Mutations at the interface of an antibody Fv with a HicB family antitoxin

A loop tyrosine, met by both antibody chains, stood out in the binding site on this target, a type II toxin-antitoxin system HicB family antitoxin from Bacillota. To either side lay an acidic helix and strands bearing an arginine among carboxylates. All structures and outcomes described here were computed and, however plausible, have not been tested by experiment.

Target sequence: MMNNMMEYNGYHTKIEFDAESMTLRGKIEGINDYVDFEAGDISSIEVEFHSAVDDYLEFCKEVGKDPEKEYK

Starting Fv: VH: EVQLLESGGGLVQPGGSLRLSCAASGFDADKYSFNWVRQAPGKGLEWVSSIGRVTDLAYYADSVKGRFTISRDNSKNTLYLQMNSLRAEDTAVYYCAGHHRASRMNVWGQGTTVTVSS VL: DIQMTQSPSSLSASVGDRVTITCRSSQRVYNYLNWYQQKPGKAPKLLIFVASYLQSGVPSRFRGSGSETDFTLTISGLQPEDSATYYCQQTYIYPRTFGGGTKVEIK

This is the structural model for those sequences.
């Protein structure tokens, strides 16, 4: 079953395929900070999404910022 | 303080080789993606090469493809640009630039000059 | 390859003026466009990413707008320190090409 929605560690993304660039793209949804990622296939985009969330949380911890929570 | 410091530029004859280094300090290079951007004397900016953060997939401008190789050594917190078969049109200041996708940090070095001349 | 055309190539304006720089891509790049500022002898500095997001630490007088193929950098209330060359760059596909630059001078 194809699902273009992913969730990880309390954040979600909507994966979009861009046929012109042959690229899967996403961003962390529901927050004001801008964090995006891209990959060439489904398994890679999931890894990139998890890594982007981890990078965001690590960044927040490093600078003493409370991570933004997803608004509904 | 976060910094990128390029080195390895110099004067080289056509057909020669140089290896540029881009040393990161104040941050972990393995958390960043990187680009080499060059600027010929009196000219605009030209993208040369990129390397990704999670995958080390590398991309090159057509003008340098097959001659230049971007790489990173995260144990040394350093990026490299191996430049082979140099041509006069490769003469430029070479900048290393890093990007962090979460913080949106965008860091540039001061540049290193490559002159390809007989 | 996507060609990026900037205009004008240069302009001269007074402190306090509103200046507008345009960037047009030869193909659709959606909103994958950055703007950079470069002063003589210095490295470029990122001002705007993803067409309209202001980089941290960049004054709010800088604004990016546009999408698809037509993009604009606006400086509202030009200051002496804004004398520089400005570049757009599409980041949609490789090669990630720059525009030719716009030199802004203060009268």
């Amino acid at each position: 079953m194809m699902n273009n929605m992913m969730e990880y560690n309390g954040y979600h993304t909507k994966i979009e395929f861009d046929a012109e660039s042959m690229t899967l793209r996403g961003k962390i949804e529901g927050i004001n900070d801008y964090v995006d990622f891209e990959a060439g296939d489904i398994s890679s985009i999931e890894v990139e999404f998890h890594s982007a969330v981890d990078d965001y949380l690590e960044f927040c911890k490093e600078v003493g910022k409370d991570p933004e929570k997803e608004y509904k | 303080e976060v910094q990128l410091l390029e080195s390895g530029g110099g004067l080289v004859q056509p057909g020669g080789s140089l290896r540029l280094s881009c040393a990161a300090s104040g941050f972990d290079a393995d958390k960043y993606s990187f680009n080499w951007v060059r600027q010929a004397p009196g000219k605009g900016l030209e993208w040369v090469s990129s390397i990704g953060r999670v995958t080390d997939l590398a991309y090159y401008a057509d003008s340098v493809k097959g001659r230049f190789t971007i790489s990173r050594d995260n144990s040394k917190n350093t990026l490299y640009l191996q430049m082979n078969s140099l041509r006069a049109e490769d003469t430029a200041v070479y900048y290393c630039a890093g990007h962090h996708r979460a913080s949106r940090m965008n860091v540039w070095g001061q540049g290193t000059t490559v002159t390809v001349s007989s | 390859d996507i060609q990026m055309t900037q205009s004008p190539s240069s302009l001269s304006a007074s402190v306090g003026d509103r200046v507008t720089i345009t960037c047009r891509s030869s193909q659709r790049v959606y909103n994958y466009l950055n703007w950079y500022q470069q002063k003589p002898g210095k490295a470029p500095k990122l001002l705007i990413f993803v067409a309209s997001y202001l980089q941290s630490g960049v004054p709010s007088r800088f604004r990016g707008s546009g999408s698809e193929t037509d993009f604009t950098l606006t400086i509202s209330g030009l200051q002496p320190e804004d004398s520089a060359t400005y570049y757009c760059q599409q980041t949609y596909i490789y090669p990630r090409t720059f525009g030719g630059g716009t030199k802004v001078e203060i009268k």

Antibody residues are prefixed HC (heavy chain) or LC (light chain) and numbered sequentially along each chain; unprefixed residues belong to the target. Each mutant was compared with the template, the best design up to that point.

(1) LC Tyr53, which lay against Tyr34, was changed to Arg, and LC Tyr92, which contacted Asp18 and Arg25, to His. Predicted binding was improved, and this mutant became the template. LC Arg53 stayed on Tyr34 and added a hydrogen bond to the Asn32 backbone. LC His92 preserved the hydrogen bonds to Asp18 and Arg25, while LC Thr91 gained a backbone hydrogen bond with Arg25. The added polar contacts probably helped, although the mutations were not tested separately.

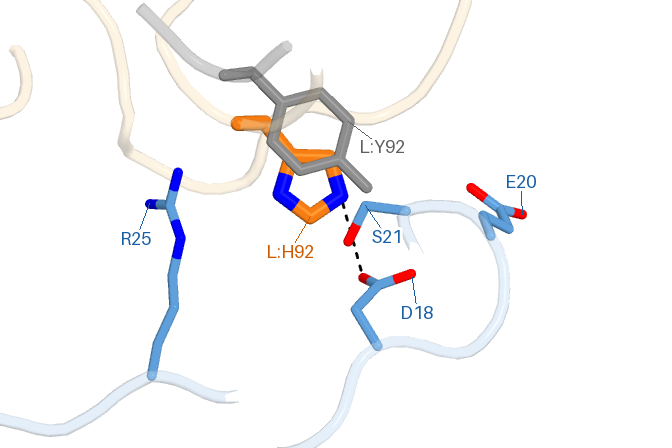
LC Tyr92 to His beside Asp18, Glu20, Ser21 and Arg25, with the old side chain gray, the new one orange and target residues blue. Dashes in these pictures mark polar contacts in a single prediction; the text counts only contacts that most of the models share.

(2) HC Ser103 to Thr, next to Phe59, was paired with LC Tyr32 to Gly, which removed a ring resting on Arg25. The mutant underperformed badly in silico. HC Thr103 still met Phe59, but LC Gly32 had no stable partner, and the contacts of LC Phe49 with Tyr34 and LC Thr91 with Arg25 disappeared. The ring may have steadied this whole patch.

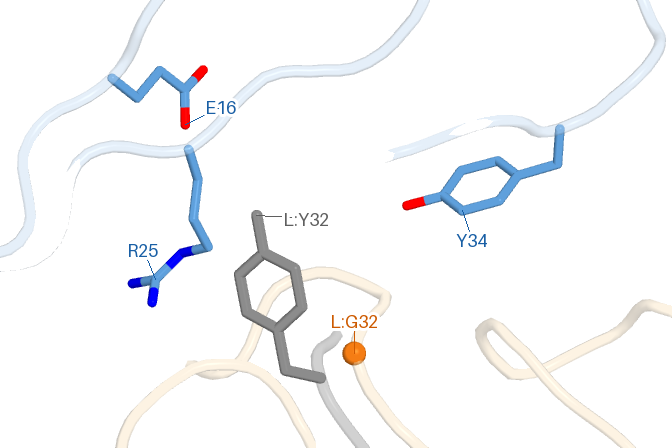
LC Tyr32 to Gly, with Glu16, Arg25 and Tyr34.

(3) HC Arg101 formed salt bridges with Glu48 and Asp55, hydrogen-bonded to Ser51 and lay along Ala52. It was mutated to Gln, together with LC Ile93 to Asp beside Ser21. The predicted effect was strongly negative. HC Gln101 left the helix for Asp36, and LC Asp93 came close to Glu20. Lost attraction and new repulsion could both have contributed.

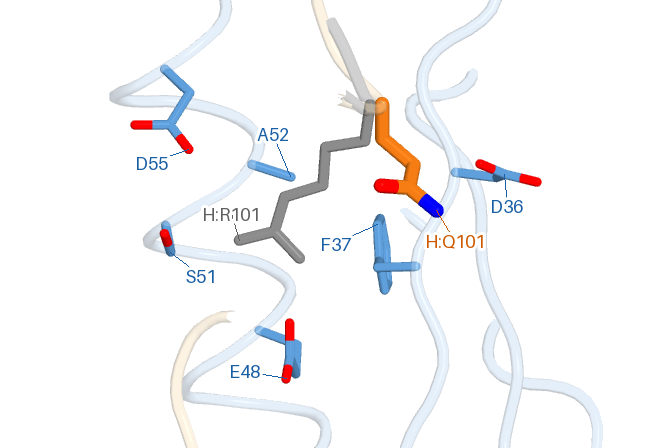
HC Arg101 to Gln, with Asp36, Phe37, Glu48, Ser51, Ala52 and Asp55.

(4) HC Arg104, which touched Tyr34 and paired with Asp36, became Ile, and LC Tyr32, over Arg25, became Thr. These mutations were predicted to diminish binding greatly. The complex could not be modelled reliably, so it was unclear whether the branched side chains fitted poorly or the former contacts were simply missed.

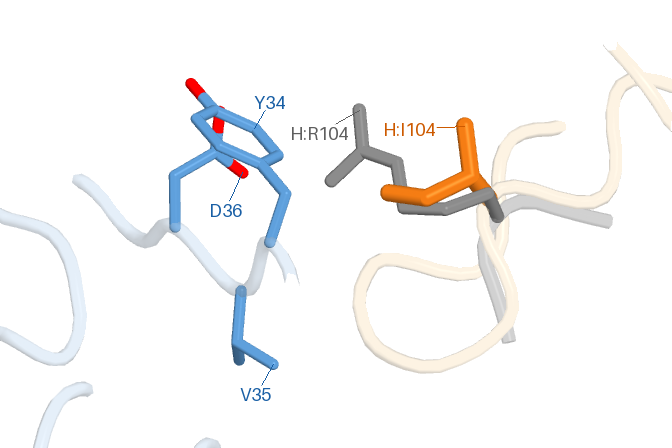
HC Arg104 to Ile, with Tyr34, Val35 and Asp36.

(5) This mutant combined HC Val54 to Ile at Glu48, HC Arg101 to Asn on the acidic helix, LC Tyr30 to His at Asp18, and LC Arg53 to Tyr at Asn32 and Tyr34. Predicted binding was sharply reduced. The antibody docked differently, with LC His30 on Tyr34 and LC Tyr53 on Phe59 and Val63. HC Ile54 only grazed Ser51, and HC Asn101 lay against Asp55 with no charge to offer. Losing the arginine's salt bridges may have freed the Fv to move.

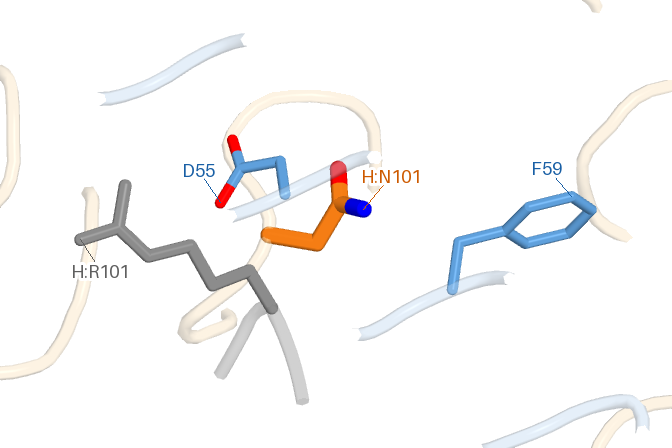
HC Arg101 to Asn near Asp55 and Phe59, with the template superimposed on the mutant's pose.

(6) HC Arg101 to Trp and HC Arg104 to Ile replaced the partners of Glu48, Asp55 and Asp36. Alongside came LC Gln27 to Arg, at the edge of Glu20, and LC Phe49 to Val, on Tyr34. The mutant underperformed severely in silico, yielding no dependable binding mode. Hydrophobic side chains were presumably poor substitutes for cations among these carboxylates.

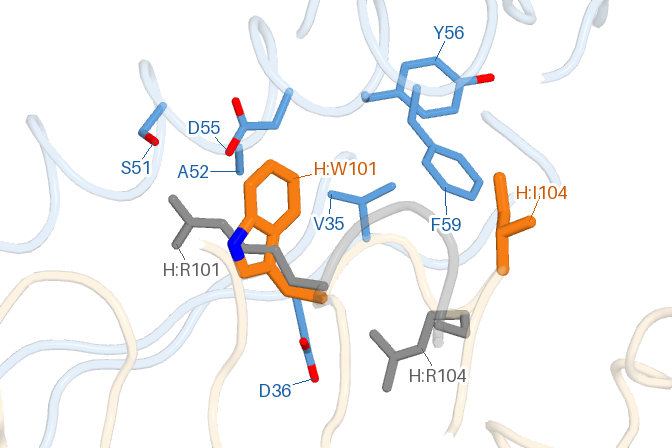
HC Arg101 to Trp and HC Arg104 to Ile, with Val35, Asp36, Ser51, Ala52, Asp55, Tyr56 and Phe59.

(7) HC Lys31, paired with Glu58, was changed to Asn; HC Thr55, whose backbone bonded to Glu48, to Val; HC Ser103, beside Phe59, to Trp; and LC His92, bonded to Asp18 and Arg25, to Arg. The predicted effect was large and negative. LC Arg92 formed salt bridges with Asp18 and Glu20, and HC Trp103 reached Phe59 and Glu62. However, HC Asn31 merely brushed Asp55 and HC Val55 disengaged, suggesting that the new contacts could not offset losses along the helix.

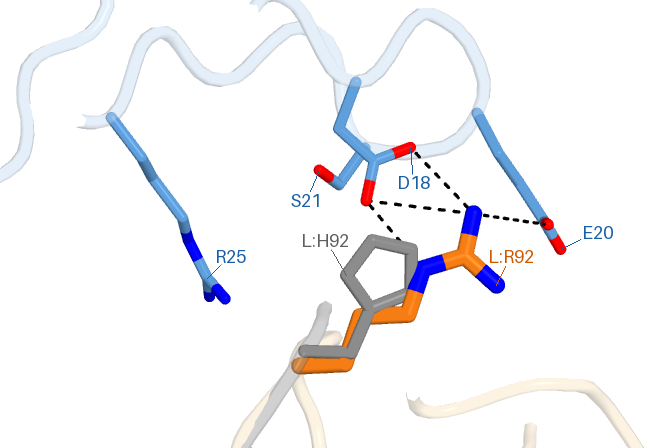
LC His92 to Arg, with Asp18, Glu20, Ser21 and Arg25.

(8) Lysine was introduced at HC Thr55 (by Glu48), HC Arg101 (between Glu48 and Asp55) and LC His92 (by Asp18 and Arg25), while LC Arg53, at Asn32 and Tyr34, reverted to Tyr. Predicted binding was much reduced. HC Lys55 found Asp41 and Ser44, and LC Lys92 found Asp18 and Glu20, but HC Lys101 turned to Asp36 and Phe37. The hydrogen bonds to Asn32 and from LC Tyr94 to Glu38 were lost. Charge alone apparently could not reproduce the way arginine's broad guanidinium group held the helix.

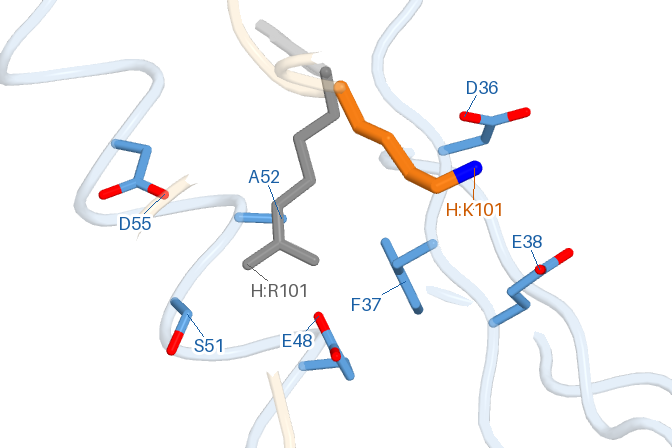
HC Arg101 to Lys, with Asp36, Phe37, Glu38, Glu48, Ser51, Ala52 and Asp55.

(9) HC Val54 to Lys altered a residue resting on Glu48, and LC Arg96 to Leu altered one that paired with Glu38 while lying near the like-charged Arg25. The mutant underperformed in silico. Neither new side chain engaged the target, and LC Thr91 lost Arg25, although LC Ile93 gained Glu20. Relief of the repulsion seemingly did not repay the lost contacts.

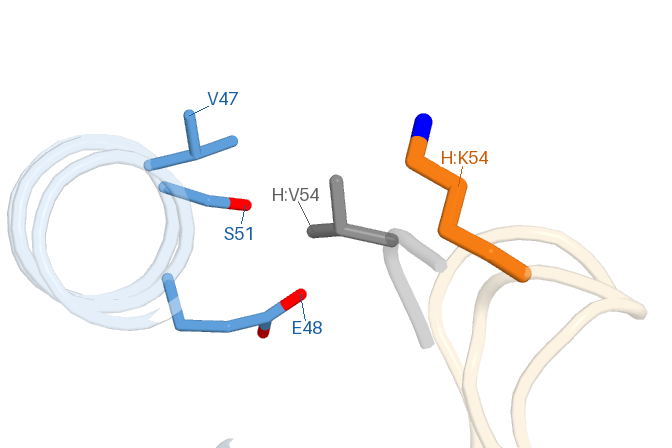
HC Val54 to Lys, with Val47, Glu48 and Ser51.

(10) HC Arg101 to Lys, on the helix, and LC Arg53 to Tyr, at Asn32 and Tyr34, were combined with LC Thr91 to Gln and LC His92 to Tyr, both at backbone bonds to Arg25. The set was predicted to diminish binding substantially. LC Tyr92 made extensive contacts around Asp18, but LC Gln91 detached, LC Tyr53 kept only Tyr34, and LC Phe49 and LC Tyr94 lost Tyr34 and Glu38, respectively. HC Lys101 again chose Asp36, reinforcing the inference that lysine could not hold the helix.

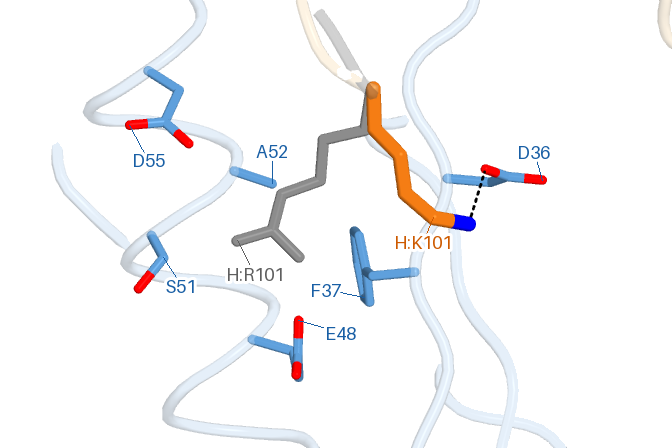
HC Arg101 to Lys, with Asp36, Phe37, Glu48, Ser51, Ala52 and Asp55.

(11) On the helix, HC Val54 (at Glu48) became Phe, HC Arg101 (at Glu48 and Asp55) became Ser, and HC Ala102 (at Asp55 and Tyr56) became Thr. LC Tyr32, on Arg25, became Trp. The predicted effect was heavily negative. No trustworthy pose emerged; crowding by the larger residues and loss of the arginine were both plausible causes.

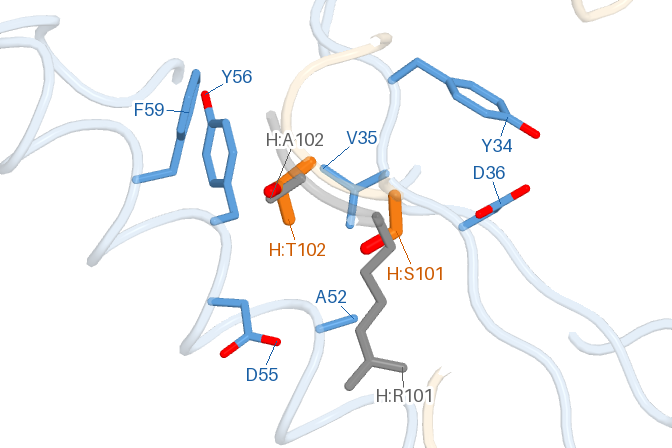
HC Arg101 to Ser and HC Ala102 to Thr, with Tyr34, Val35, Asp36, Ala52, Asp55, Tyr56 and Phe59.

(12) HC Arg53, bonded to Ser51 and Asp55, was mutated to Gly, and HC His100, just touching Asp55, to Ile. LC Phe49 to Trp, on Tyr34, and LC Tyr94 to Met, at a hydrogen bond to Glu38, accompanied them. Predicted binding was greatly reduced. The docking was too uncertain to interpret, although the removal of polar partners for Asp55 and Glu38 may have mattered.

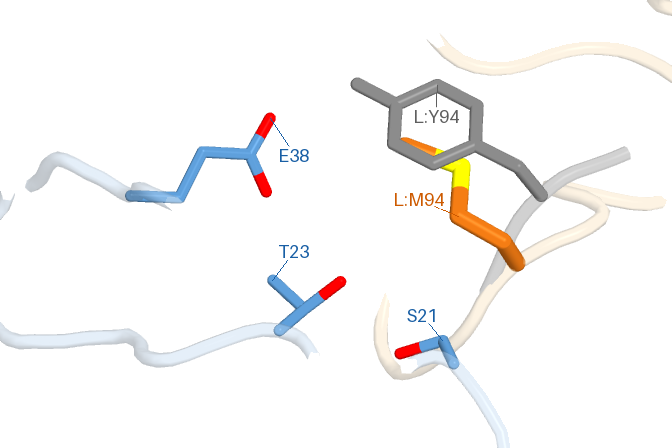
LC Tyr94 to Met, with Ser21, Thr23 and Glu38.

(13) Aspartate replaced HC Leu57, which skimmed Gly40, and HC Ser103, beside Phe59. Arginine replaced LC Gln27, near Glu20, and LC Tyr30, bonded to Asp18. The predicted effect was negative. The aspartates retained the old contacts, while LC Arg27 and LC Arg30 formed salt bridges with Glu20 and Glu16, respectively. These contacts did not explain the decline, though a carboxylate may have been unwelcome against Phe59.

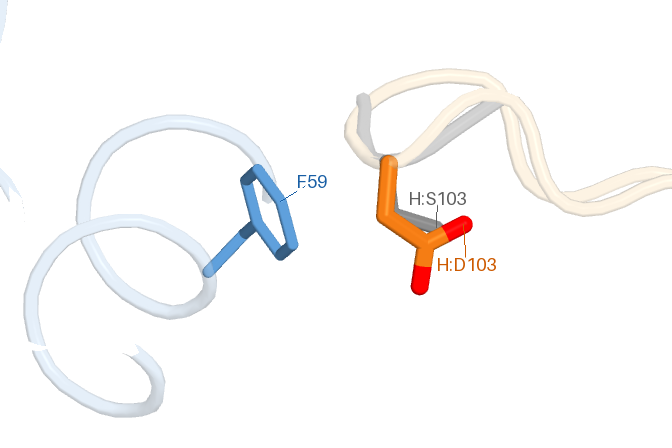
HC Ser103 to Asp, with Phe59.

(14) HC Thr55 to Asn, at the backbone bond to Glu48, was tested with HC Ala102 to His, against Asp55 and Tyr56. The mutant underperformed by a wide margin in silico and could not be placed with confidence. As with threonine in mutant 11, there may have been too little room at HC position 102, but neither substitution was made alone.

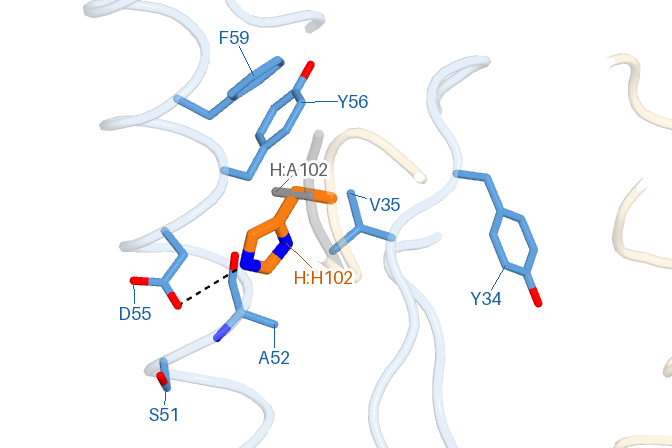
HC Ala102 to His, with Tyr34, Val35, Ser51, Ala52, Asp55, Tyr56 and Phe59.

(15) HC Ser103, on Phe59, was changed to Gly, and LC Tyr32, on Arg25, to Ser. The pair was predicted to diminish binding markedly. HC Gly103 scarcely reached Phe59, LC Ser32 made no lasting contact, and LC Thr91 again lost Arg25. HC Lys31 gained a salt bridge with Glu62, but this was apparently little compensation for uncovering Arg25 and Phe59.

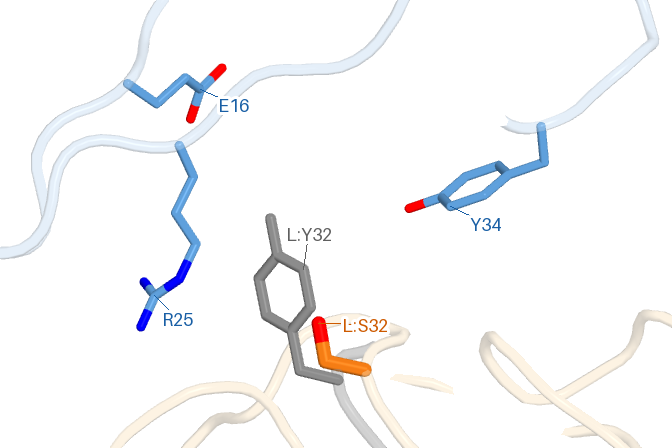
LC Tyr32 to Ser, with Glu16, Arg25 and Tyr34.

(16) LC Tyr32 to Arg and LC Phe49 to Thr replaced the rings contacting Arg25 and Tyr34, respectively. Predicted binding was reduced. LC Arg32 faced the like charge of Arg25, LC Thr49 fell away from the target, and both HC Arg104 and LC Thr91 lost their partners. HC Arg101 picked up Val35 and HC Ala102 reached Phe59, but repulsion and poorer packing probably prevailed.

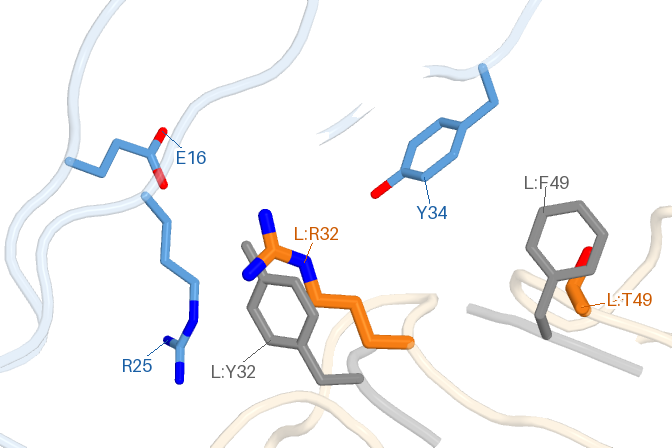
LC Tyr32 to Arg and LC Phe49 to Thr, with Glu16, Arg25 and Tyr34.

(17) HC Leu57 to Asp, at the edge of Gly40, was combined with HC Arg104 to His at Tyr34 and Asp36, LC Tyr32 to Phe on Arg25, and LC Ile93 to Ser at Ser21. The mutant outperformed the template in silico and replaced it. HC Asp57 lay against Ala39 and bonded to the Gly40 backbone. HC His104 stayed on Tyr34, trading the Asp36 salt bridge for a hydrogen bond to the Tyr34 backbone. LC Phe32 still covered Arg25, and LC Ser93 bonded to Asp18. Elsewhere, HC Tyr59 reached Thr23, HC Ala102 reached Phe59, and LC Tyr94 bonded to Ser21. A closer overall fit seemed likely, with no single mutation demonstrably responsible; HC Asp57 had made neither of its new contacts in mutant 13.

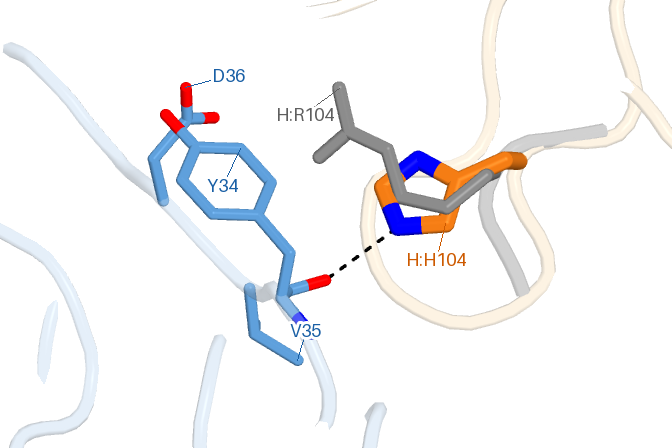
HC Arg104 to His, with Tyr34, Val35 and Asp36.

(18) HC Ser33, which had no stable contact, became Asn; HC Arg53, paired with Asp55, became His; HC Arg101, spanning Glu48 and Asp55, became Ser; and LC Tyr94, against Ser21, Thr23 and Glu38, became Leu. The predicted effect was strongly negative. HC His53 hydrogen-bonded to Ser51 and Asp55, but HC Asn33 remained unengaged, HC Ser101 only brushed Tyr34 to Asp36, and LC Leu94 kept just Ser21. Stripping Glu48 and Asp55 of their salt bridges was a likely cause.

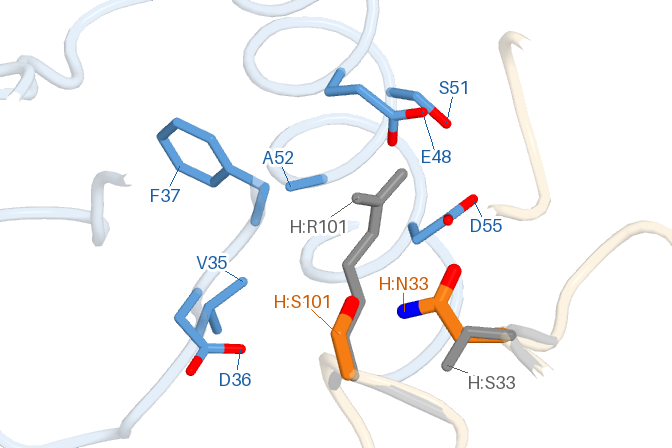
HC Arg101 to Ser and HC Ser33 to Asn, with Val35, Asp36, Phe37, Glu48, Ser51, Ala52 and Asp55.

Mutant 17 was the best design overall. It carried HC Asp57 and His104 with LC Phe32, Arg53, His92 and Ser93, had a confidently modelled interface, and far outperformed the starting Fv in silico.

Final Fv: VH: EVQLLESGGGLVQPGGSLRLSCAASGFDADKYSFNWVRQAPGKGLEWVSSIGRVTDDAYYADSVKGRFTISRDNSKNTLYLQMNSLRAEDTAVYYCAGHHRASHMNVWGQGTTVTVSS VL: DIQMTQSPSSLSASVGDRVTITCRSSQRVYNFLNWYQQKPGKAPKLLIFVASRLQSGVPSRFRGSGSETDFTLTISGLQPEDSATYYCQQTHSYPRTFGGGTKVEIK

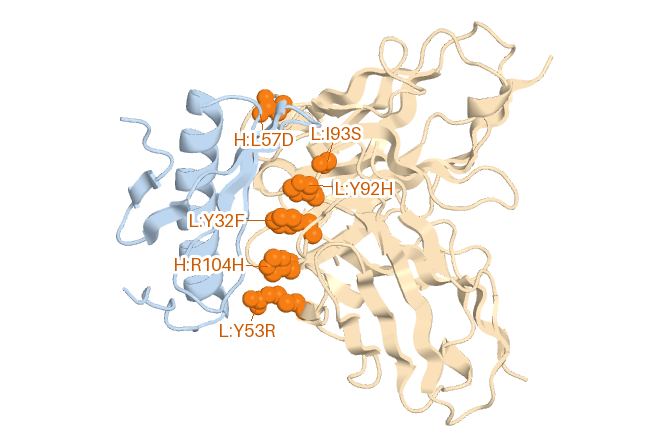
The final complex, with the target pale blue, the Fv pale orange and the side chains that differ from the start as orange spheres.

The predictions favored, most consistently, arginine at HC position 101 to span Glu48 and Asp55. Every mutant lacking it fared much worse, even with lysine, although all carried other mutations. HC Arg53 and HC Lys31 supplied further positive charge for Asp55 and Glu58, while compact residues at HC positions 54, 55, 102 and 103 lay close against the helix. Tyr34 was best served by packing from LC Phe49 and LC Val50, with LC Arg53 and HC His104 also bonding to the loop backbone. On the strand side, the preferred partners were Tyr or Phe at LC position 32 over Arg25, LC Tyr94 and LC Arg96 for Glu38, and a neutral hydrogen-bond donor such as LC Ser93 for Asp18. The predictions argued against small or cationic residues at LC position 32, extra bulk at HC position 102, a carboxylate near Glu20, and new peripheral salt bridges gained at the expense of those on the helix.